The target is the Cyclic-phosphate processing Receiver domain-containing protein from a Chlamydiota bacterium.

Target sequence, with residues named without a prefix: MRVLFLDDSTERIERAYEHFDNDDLVVAVSAPSAINELSKGAFDLVMLDHDLGGETWVESDREDCGMEVVRWIVRNLPKIGRVVVHSWNTVAAPVMVEELMKAGYDARYEFFNG

Starting antibody Fv, with heavy (H:) and light (L:) chains each numbered sequentially: VH: QVQLQESGPGLVKPSETLSLTCTVSGGSISIAYDLWGWIRQPPGKGLEWIGSILASGVTNYNPSLKSRVTISVDTSKNQFSLKMNSMTAADTAVYYCARILTGAEQVELLLKQGDKNYWGQGTLVTVSS VL: QSALTQPPSVSGAPGQRVAISCTGSSANIGSRHSVHWYQQLPRTAPKLLIYGNDKRPSGVPDRFSGSQSGTSASLVITGLQPEDEADYFCQSLDDFEYAVVFGTGTKVTVL

The predicted pose of the binder on its target:
């Protein structure tokens, strides 16, 4: 699979490399870099965190958060097989999934534990 | 005010399966930012997280217990449950159901709703032949 | 499962100050996950004492305060009272195991 993994946690990124060791894994540590990768080509799986920039529980209207990537996806409709939101932010994550599902994506909230 | 209450057997034989139910009252289990979970405490010892569940049915488990734990939710009954296979004497503990706290914003939403009770009273489960 | 390290016990006379450390790693407290503190009175369920590192729910006295720095957190009790004799646990989230982690617990004894 071609996988985009958006997260800035070193530990979760290390786990992602182990989990997707037989896949084409693209890691993005910021919303702008994830958007850049999405604009370049299709992904079979996009995995999104919400809280970026080395902070936790960031406002969803910030330009560097997972919700900004969701807003870009809904506007531009890139080719994505499925989306998984894997954030500890239990307030933001359900909203991200809802917006993606309204746009027609196969999206779900999952805890990434290997 | 939301209340959580554990129910189930207090005595389980070695190798058998523990089955506990948590009944949520005074509020809905189906609030999107709520993370429901099970935590245990062996007598005189610390707290161990067993696993968690969202009202949607999405689970997360303690890696050391994952192979023998199943957590489920029944939103129509306002309940969630724990099954733990292959019980041993080392599993003797007080078992709590709880609202699992993730971040400050989640807690502020709970407090804004007047919810100050995040743990059940606990039920002692003894594993004895 | 990882645990956050706390001293097994601390003690003080009424009116004194005690501090309880909660030592984690880059995977939990060092990843800026919130630290919550629970008070557990004998034979009772834990109750929320401090959330989000340093915030008190209404009804918690201001002699309880929390802080976080680097990979560690601290709970401070000033003006120690006999009713503060209890077990205290910190709690956070861990990115390496993608799990909920508790501290090892600290018994506070009032002399």
């Amino acid at each position: 699979m071609r996988v985009l993994f958006l997260d800035d946690s070193t530990e979760r990124i290390e786990r992602a490399y182990e989990h997707f060791d037989n896949d084409d894994l693209v890691v993005a540590v910021s919303a702008p870099s994830a958007i850049n990768e999405l604009s370049k080509g299709a992904f079979d799986l996009v995995m999104l965190d919400h809280d970026l920039g080395g902070e936790t529980w960031v406002e969803s209207d910030r330009e560097d958060c997972g919700m900004e990537v969701v807003r870009w996806i809904v506007r531009n409709l890139p080719k994505i097989g499925r989306v998984v939101v894997h954030s500890w932010n239990t307030v933001a994550a359900p909203v991200m999934v809802e917006e993606l599902m309204k746009a027609g994506y196969d999206a779900r909230y999952e805890f990434f534990n290997g | 005010q939301v209340q959580l209450q554990e129910s189930g057997p207090g005595l389980v034989k070695p190798s058998e399966t523990l089955s506990l139910t948590c009944t949520v009252s005074g509020g809905s289990i189906s609030i999107a930012y709520d993370l429901w979970g099970w935590i245990r405490q062996p007598p005189g010892k610390g707290l161990e997280w067993i696993g968690s569940i969202l009202a949607s049915g999405v689970t997360n488990y303690n890696p050391s217990l994952k192979s023998r734990v199943t957590i489920s939710v029944d939103t129509s009954k306002n309940q969630f449950s724990l099954k733990m296979n292959s019980m041993t004497a080392a599993d003797t503990a007080v078992y709590y159901c709880a609202r699992i706290l993730t971040g400050a914003e989640q807690v502020e939403l709970l407090l804004k709703q007047g919810d100050k009770n995040y743990w059940g009273q606990g039920t002692l489960v003894t594993v004895s032949s | 499962q990882s645990a956050l390290t706390q001293p097994p016990s601390v003690s003080g006379a009424p009116g004194q100050r005690v501090a309880i450390s909660c030592t984690g790693s880059s995977a939990n407290i060092g990843s800026r996950h919130s630290v919550h503190w629970y008070q557990q009175l004998p034979r009772t369920a834990p109750k929320l004492l401090i959330y989000g590192n340093d915030k008190r729910p209404s009804g918690v006295p201001d002699r309880f305060s929390g802080s976080q720095s680097g990979t560690s957190a601290s709970l401070v009790i000033t003006g120690l009272q006999p009713e503060d004799e209890a077990d205290y646990f910190c709690q956070s989230l861990d990115d390496f195991e993608y799990a909920v982690v508790f501290g090892t617990g600290t018994k506070v004894t009032v002399l």

None of these binders has been made or assayed, so all structures and binding effects are predictions.

The first variant combines H:Y33N, H:V58M and L:Y98V. H:Y33 touches T90 and V91, H:V58 touches F111, and L:Y98 lies against R12, F112 and N113. The variant's predicted grip is looser than the starting design's. Asparagine keeps its position's contacts and methionine adds E110, but valine loses R12. That loss may matter, though no substitution is isolated.

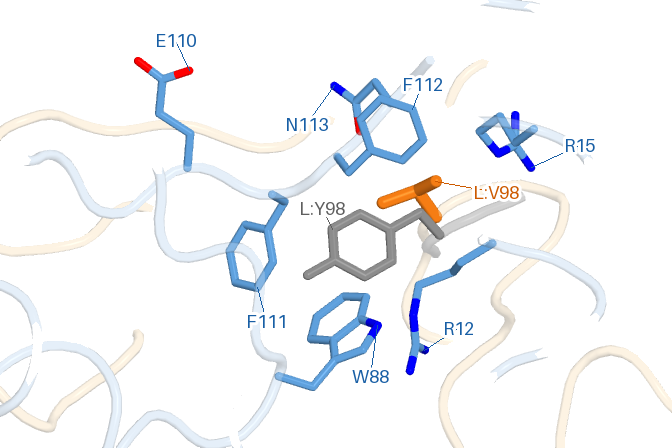
L:Y98V near R12, F112 and N113, with the old side chain gray, the new one orange and target residues blue. Throughout, dashed lines are the polar contacts of just the one model drawn; the description keeps to bonds found in a majority of the models.

L:Y98F alone removes the hydroxyl from that CDR-L3 tyrosine. Relative to the parent sequence, the modelled association is about unchanged. The ring retains the same partners, suggesting that the hydroxyl contributes little.

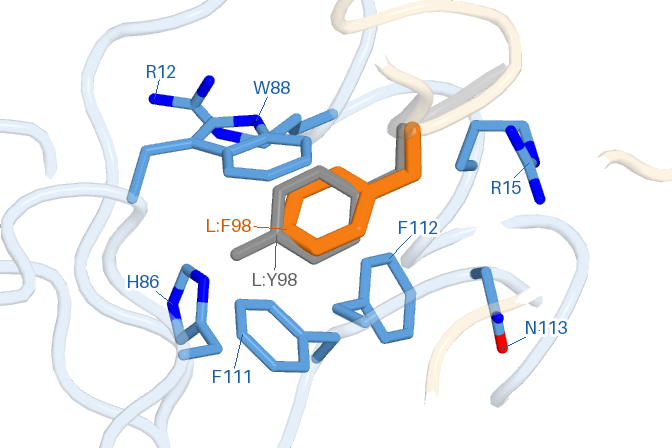
L:Y98F with R12, F112 and N113.

L:Y98R puts a positive charge in place of the tyrosine beside R12. Per the model, binding moves sharply downward. No reliable complex emerges, plausibly because the two arginines repel.

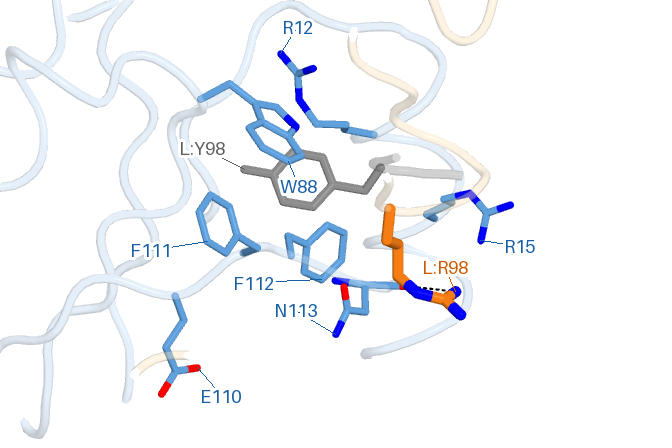
L:Y98R with R12, W88 and F112.

L:Y98D gives the same position a short, acidic side chain. Its predicted effect is to strengthen binding greatly, and it becomes the parent sequence. Aspartate forms a salt bridge with R12 and hydrogen bonds to W88 and the F112 backbone, while the H:Y61 backbone pairs with N113. The site apparently suits a compact hydrogen-bond acceptor better than a ring.

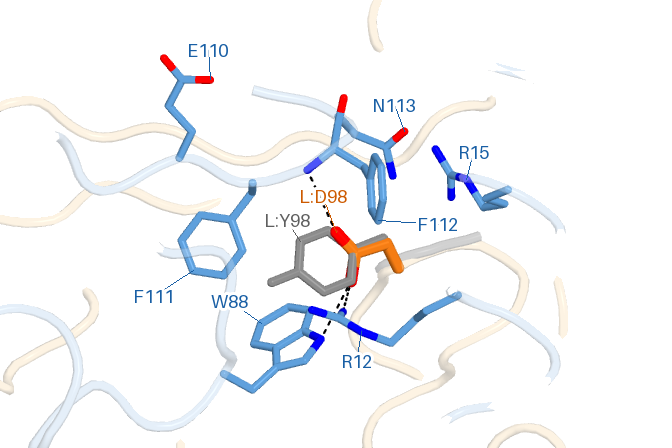
L:Y98D with R12, W88, F112 and N113.

L:S31D, L:R32I and L:E97R come together. L:S31 grazes E11, L:R32 hydrogen-bonds to G54 and T56, and the L:E97 backbone bonds to R15 and N113. The predicted grip is far looser. Aspartate sits near the like-charged E11, isoleucine loses the hydrogen bonds, and arginine drops the bond to R15. Any of these could contribute.

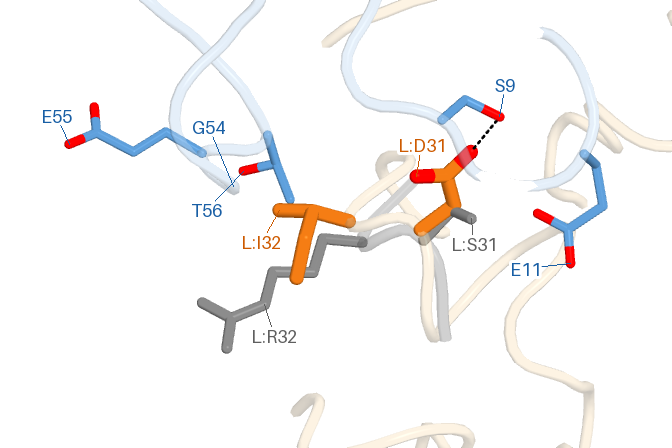
L:R32I and L:S31D near E11, G54 and T56.

H:L101P, H:G103K and H:A104G alter CDR-H3, where H:G103 brushes W57 and the other two have no lasting target contact. Relative to the parent sequence, they strengthen the modelled association, and all three are carried forward. The lysine forms a salt bridge with D51, bonds to the T56 backbone and lies along W57, W88 and N89. Its charged tip and long stem seem suited to this acidic, aromatic patch, although the proline and glycine may help by reshaping the loop.

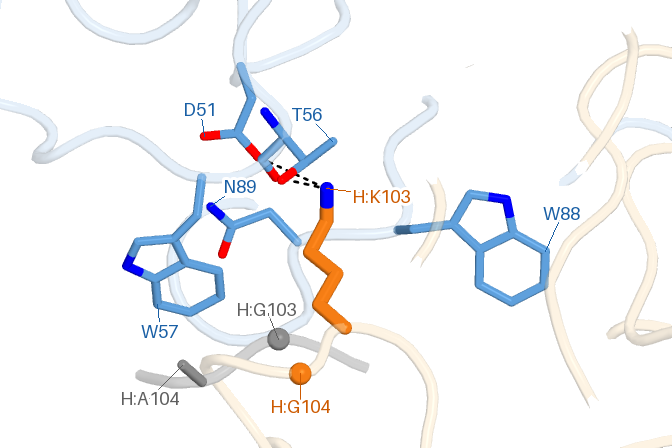
H:G103K and H:A104G with D51, T56, W57 and W88.

H:L35F enlarges a CDR-H1 residue that only skims W88. Per the model, binding moves neither appreciably up nor down, and leucine stays. The ring rests against W88 and F111, so added hydrophobic contact does not necessarily pay.

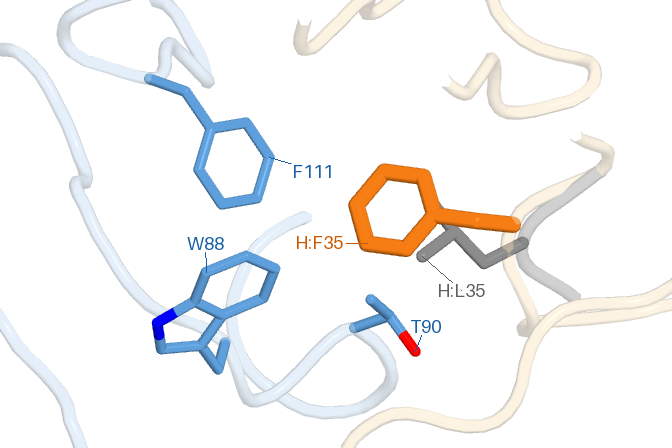
H:L35F with W88, T90 and F111.

L:R32Y replaces a CDR-L1 arginine that, in this parent sequence, makes only glancing contact with G54 and T56. Its predicted effect is to weaken binding greatly. Tyrosine touches the same residues just as lightly, so the contacts do not explain the drop. A preference for positive charge near this acidic loop would also fit the isoleucine variant.

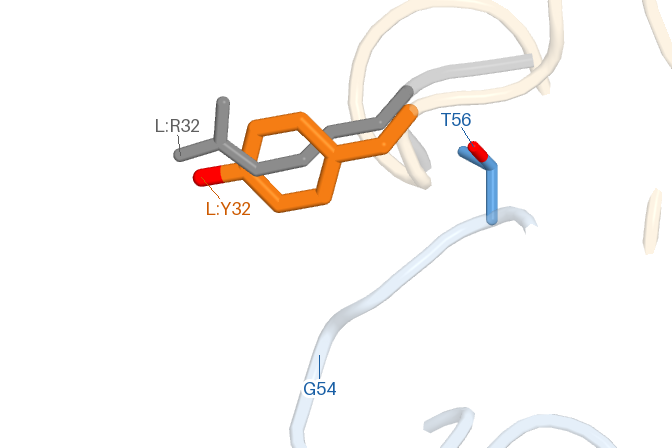
L:R32Y beside G54 and T56.

H:N60E changes a CDR-H2 residue resting on F111. The variant's predicted grip is far looser. Glutamate adds contact with W88 and a bond to the N113 backbone, but L:D98 loses its bond to H86 and L:F96 loses packing against E14 and R15. A second acid near L:D98 may disturb CDR-L3.

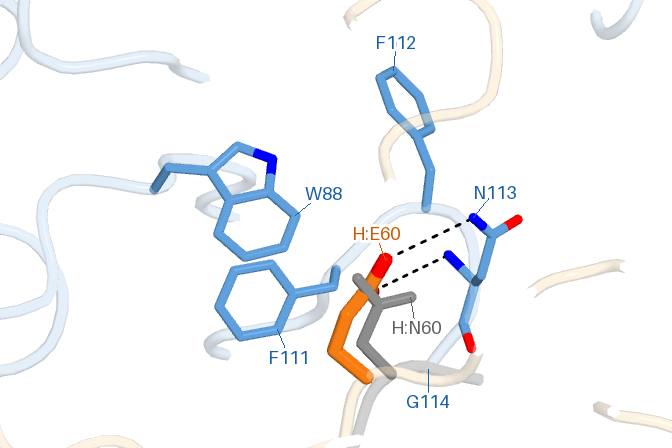
H:N60E with W88, F111 and N113.

H:E105L, L:S31A and L:D98Y are combined. H:E105 lies against W57, L:S31 grazes S9, E11 and T56, and L:D98 bonds to H86, F112 and N113. Relative to the parent sequence, the modelled association is much weaker. The complex cannot be placed reliably. Undoing the favorable aspartate is the likeliest cause, though this variant cannot separate the three.

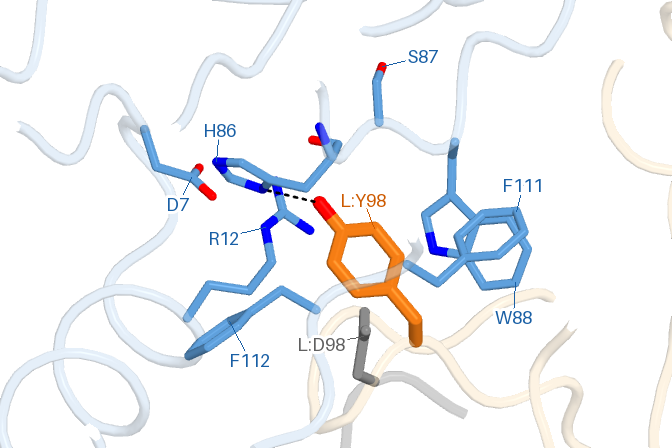
L:D98Y with R12, H86, W88 and F112.

H:Y33R replaces the CDR-H1 tyrosine that covers T90 and V91 and bonds to T90 through its backbone. Per the model, binding moves steeply downward. No dependable structure results, but a long, charged side chain may fit poorly on this uncharged surface.

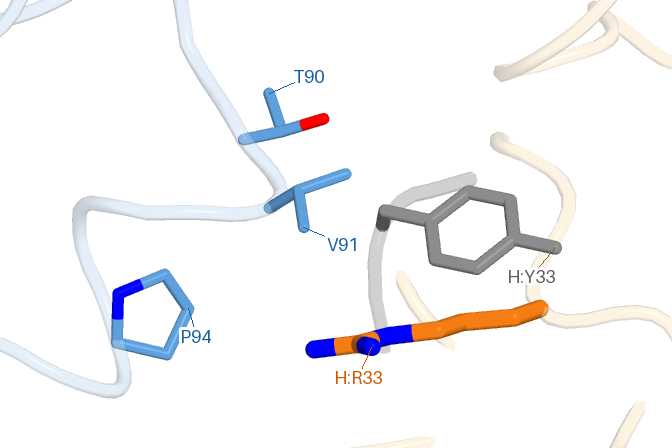
H:Y33R, laid onto the parent's pose, with T90, V91 and P94.

L:L93P, L:E97Y and L:A99F all fall in CDR-L3. L:L93 leans on W88, the L:E97 backbone bonds to R15 and N113, and L:A99 just reaches W88. Their predicted effect is to weaken binding severely. The model finds no trustworthy arrangement, perhaps because a proline and two bulky rings distort the loop.

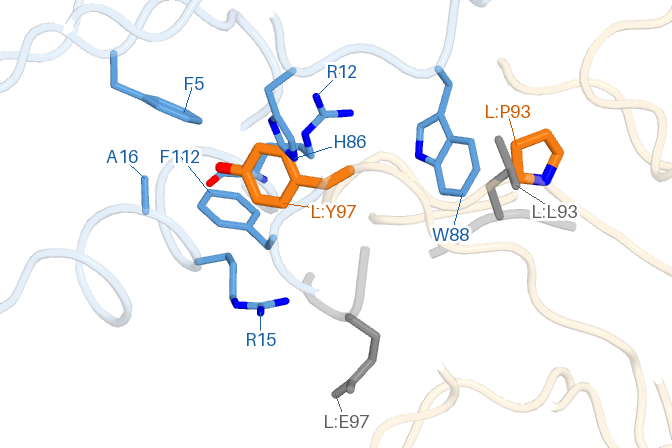
L:E97Y and L:L93P, laid onto the parent's pose, with R12, R15 and W88.

L:A99F alone enlarges that alanine at the edge of W88. The predicted grip is far looser. Again the binding mode is unresolved, suggesting there is no room for a ring. This substitution could account for the preceding result, leaving its two companions unjudged.

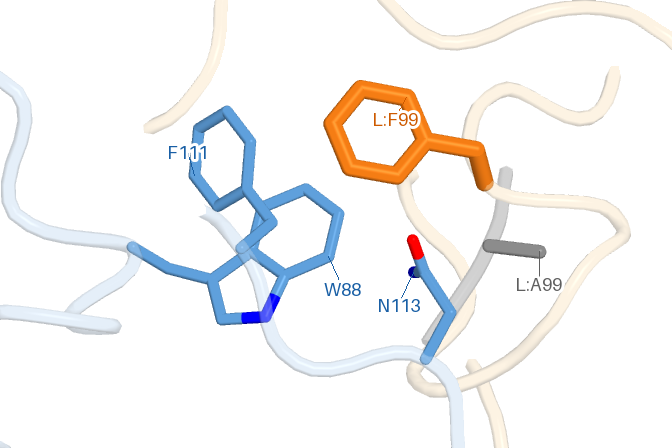
L:A99F with W88, F111 and N113.

L:H33N replaces a CDR-L1 histidine in slight contact with W88. Relative to the parent sequence, it strengthens the modelled association and is kept. Asparagine has no persistent target contact, and H:K103 loses touch with N89, so the contacts do not explain the gain. Relief of crowding is one possibility.

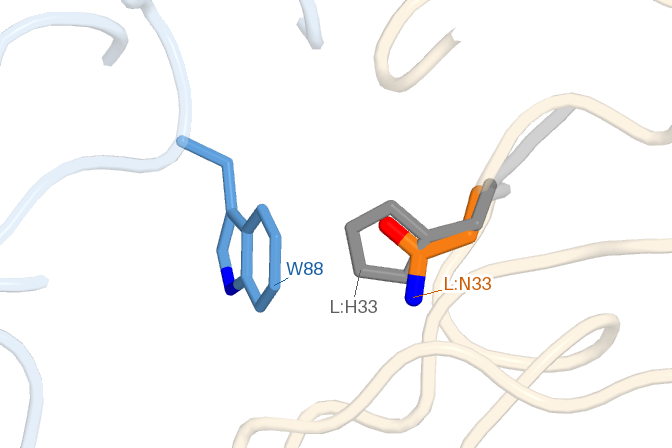
L:H33N beside W88.

L:D98Y alone replaces the aspartate, now bonded to H86, W88, F112 and N113. Per the model, binding moves far downward. Tyrosine touches more of the target and still bonds to H86, but the bonds to W88, F112 and N113 disappear. H:Y61, H:P63 and H:K66 also release N113, so the ring probably displaces the target's C-terminal segment.

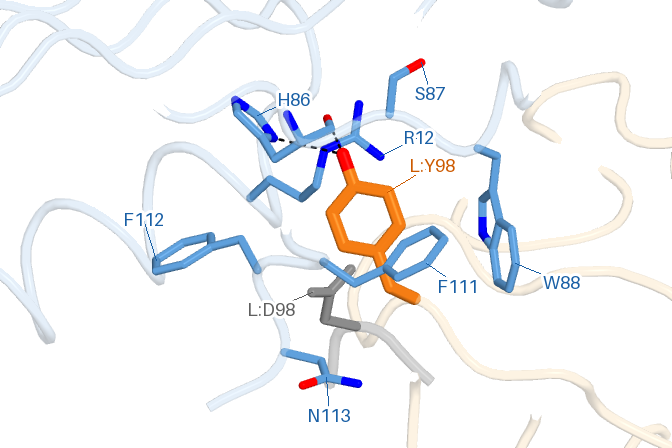
L:D98Y with H86, W88, F112 and N113.

H:E105L and L:V100I next accompany L:D98Y. H:E105 bonds to T56 and lies against W57, L:V100 touches W88, and L:D98 holds its hydrogen-bond network. The predicted effect is to weaken binding greatly. Leucine loses the T56 bond, isoleucine keeps W88, and the same heavy-chain contacts with N113 vanish. The tyrosine causes a large drop by itself, so the others cannot be judged.

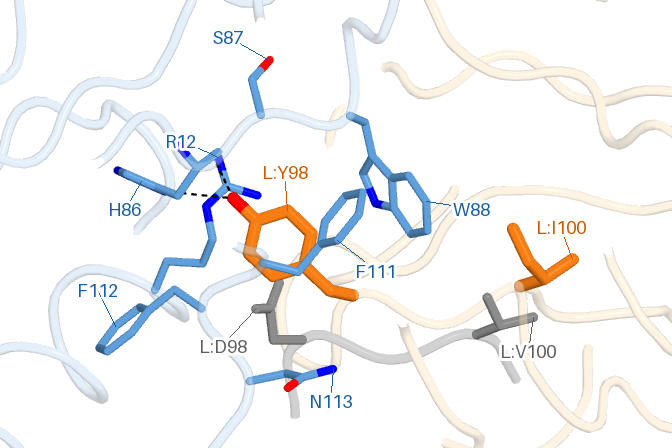
L:D98Y and L:V100I with R12, H86, W88 and N113.

H:V58G, L:S26A and L:F96Q are made together. H:V58 covers Y109 and F111, L:S26 bonds to E11, and L:F96 lies against E14 and R15. The predicted grip is far looser. Glycine gives up most of the packing, alanine cannot make the bond, and glutamine shifts toward E11 while keeping its backbone bond to R15. The heavy chain again lets go of N113. These losses may add up, but their shares are unknown.

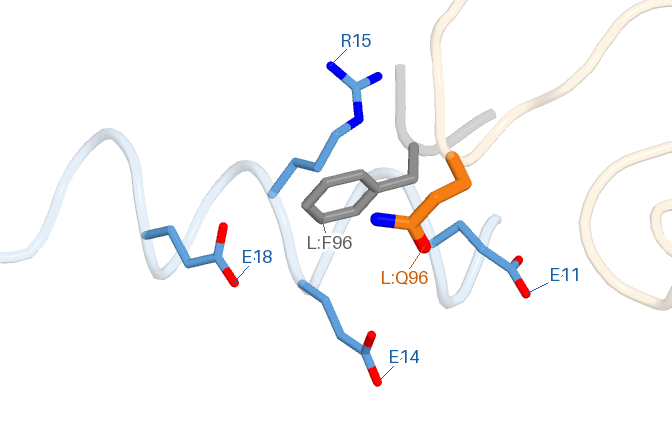
L:F96Q with E11, E14, R15 and E18.

The best design overall carries H:L101P, H:G103K, H:A104G, L:H33N and L:Y98D. It is predicted to bind far better than the start, through a confidently modelled interface.

Final sequence: VH: QVQLQESGPGLVKPSETLSLTCTVSGGSISIAYDLWGWIRQPPGKGLEWIGSILASGVTNYNPSLKSRVTISVDTSKNQFSLKMNSMTAADTAVYYCARIPTKGEQVELLLKQGDKNYWGQGTLVTVSS VL: QSALTQPPSVSGAPGQRVAISCTGSSANIGSRNSVHWYQQLPRTAPKLLIYGNDKRPSGVPDRFSGSQSGTSASLVITGLQPEDEADYFCQSLDDFEDAVVFGTGTKVTVL

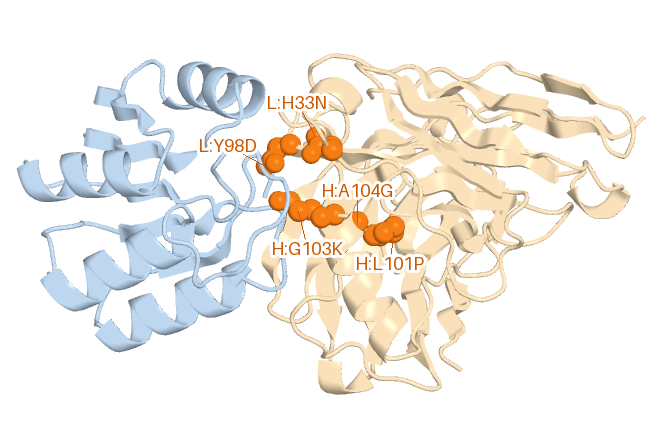
The final complex, with the target pale blue, the binder pale orange and side chains that differ from the start as orange spheres.

The predictions most clearly favor a short acid at L:98, hydrogen-bonded to H86, W88 and the F112 backbone, with the heavy chain closing around N113. Its initial salt bridge to R12 does not persist, so charge pairing is probably only part of its value. They also favor the CDR-H3 that presents H:K103 to D51, T56 and W57, and asparagine over histidine at L:33.

Around that core, the favored design keeps tyrosine at H:33 over T90 and V91, arginine at L:32 beside G54, a neutral amide at H:60 and a small residue at L:99. It also retains L:D95 paired with R12, L:S26 bonded to E11, and hydrophobic contacts from H:V58, L:L93 and L:F96, though none of these is tested alone.

The predictions disfavor arginine or an aromatic ring at L:98, a ring at L:32 or L:99, an acid at H:60 and arginine at H:33. Around W88 and F111, they reward well-placed hydrogen bonds more than added bulk.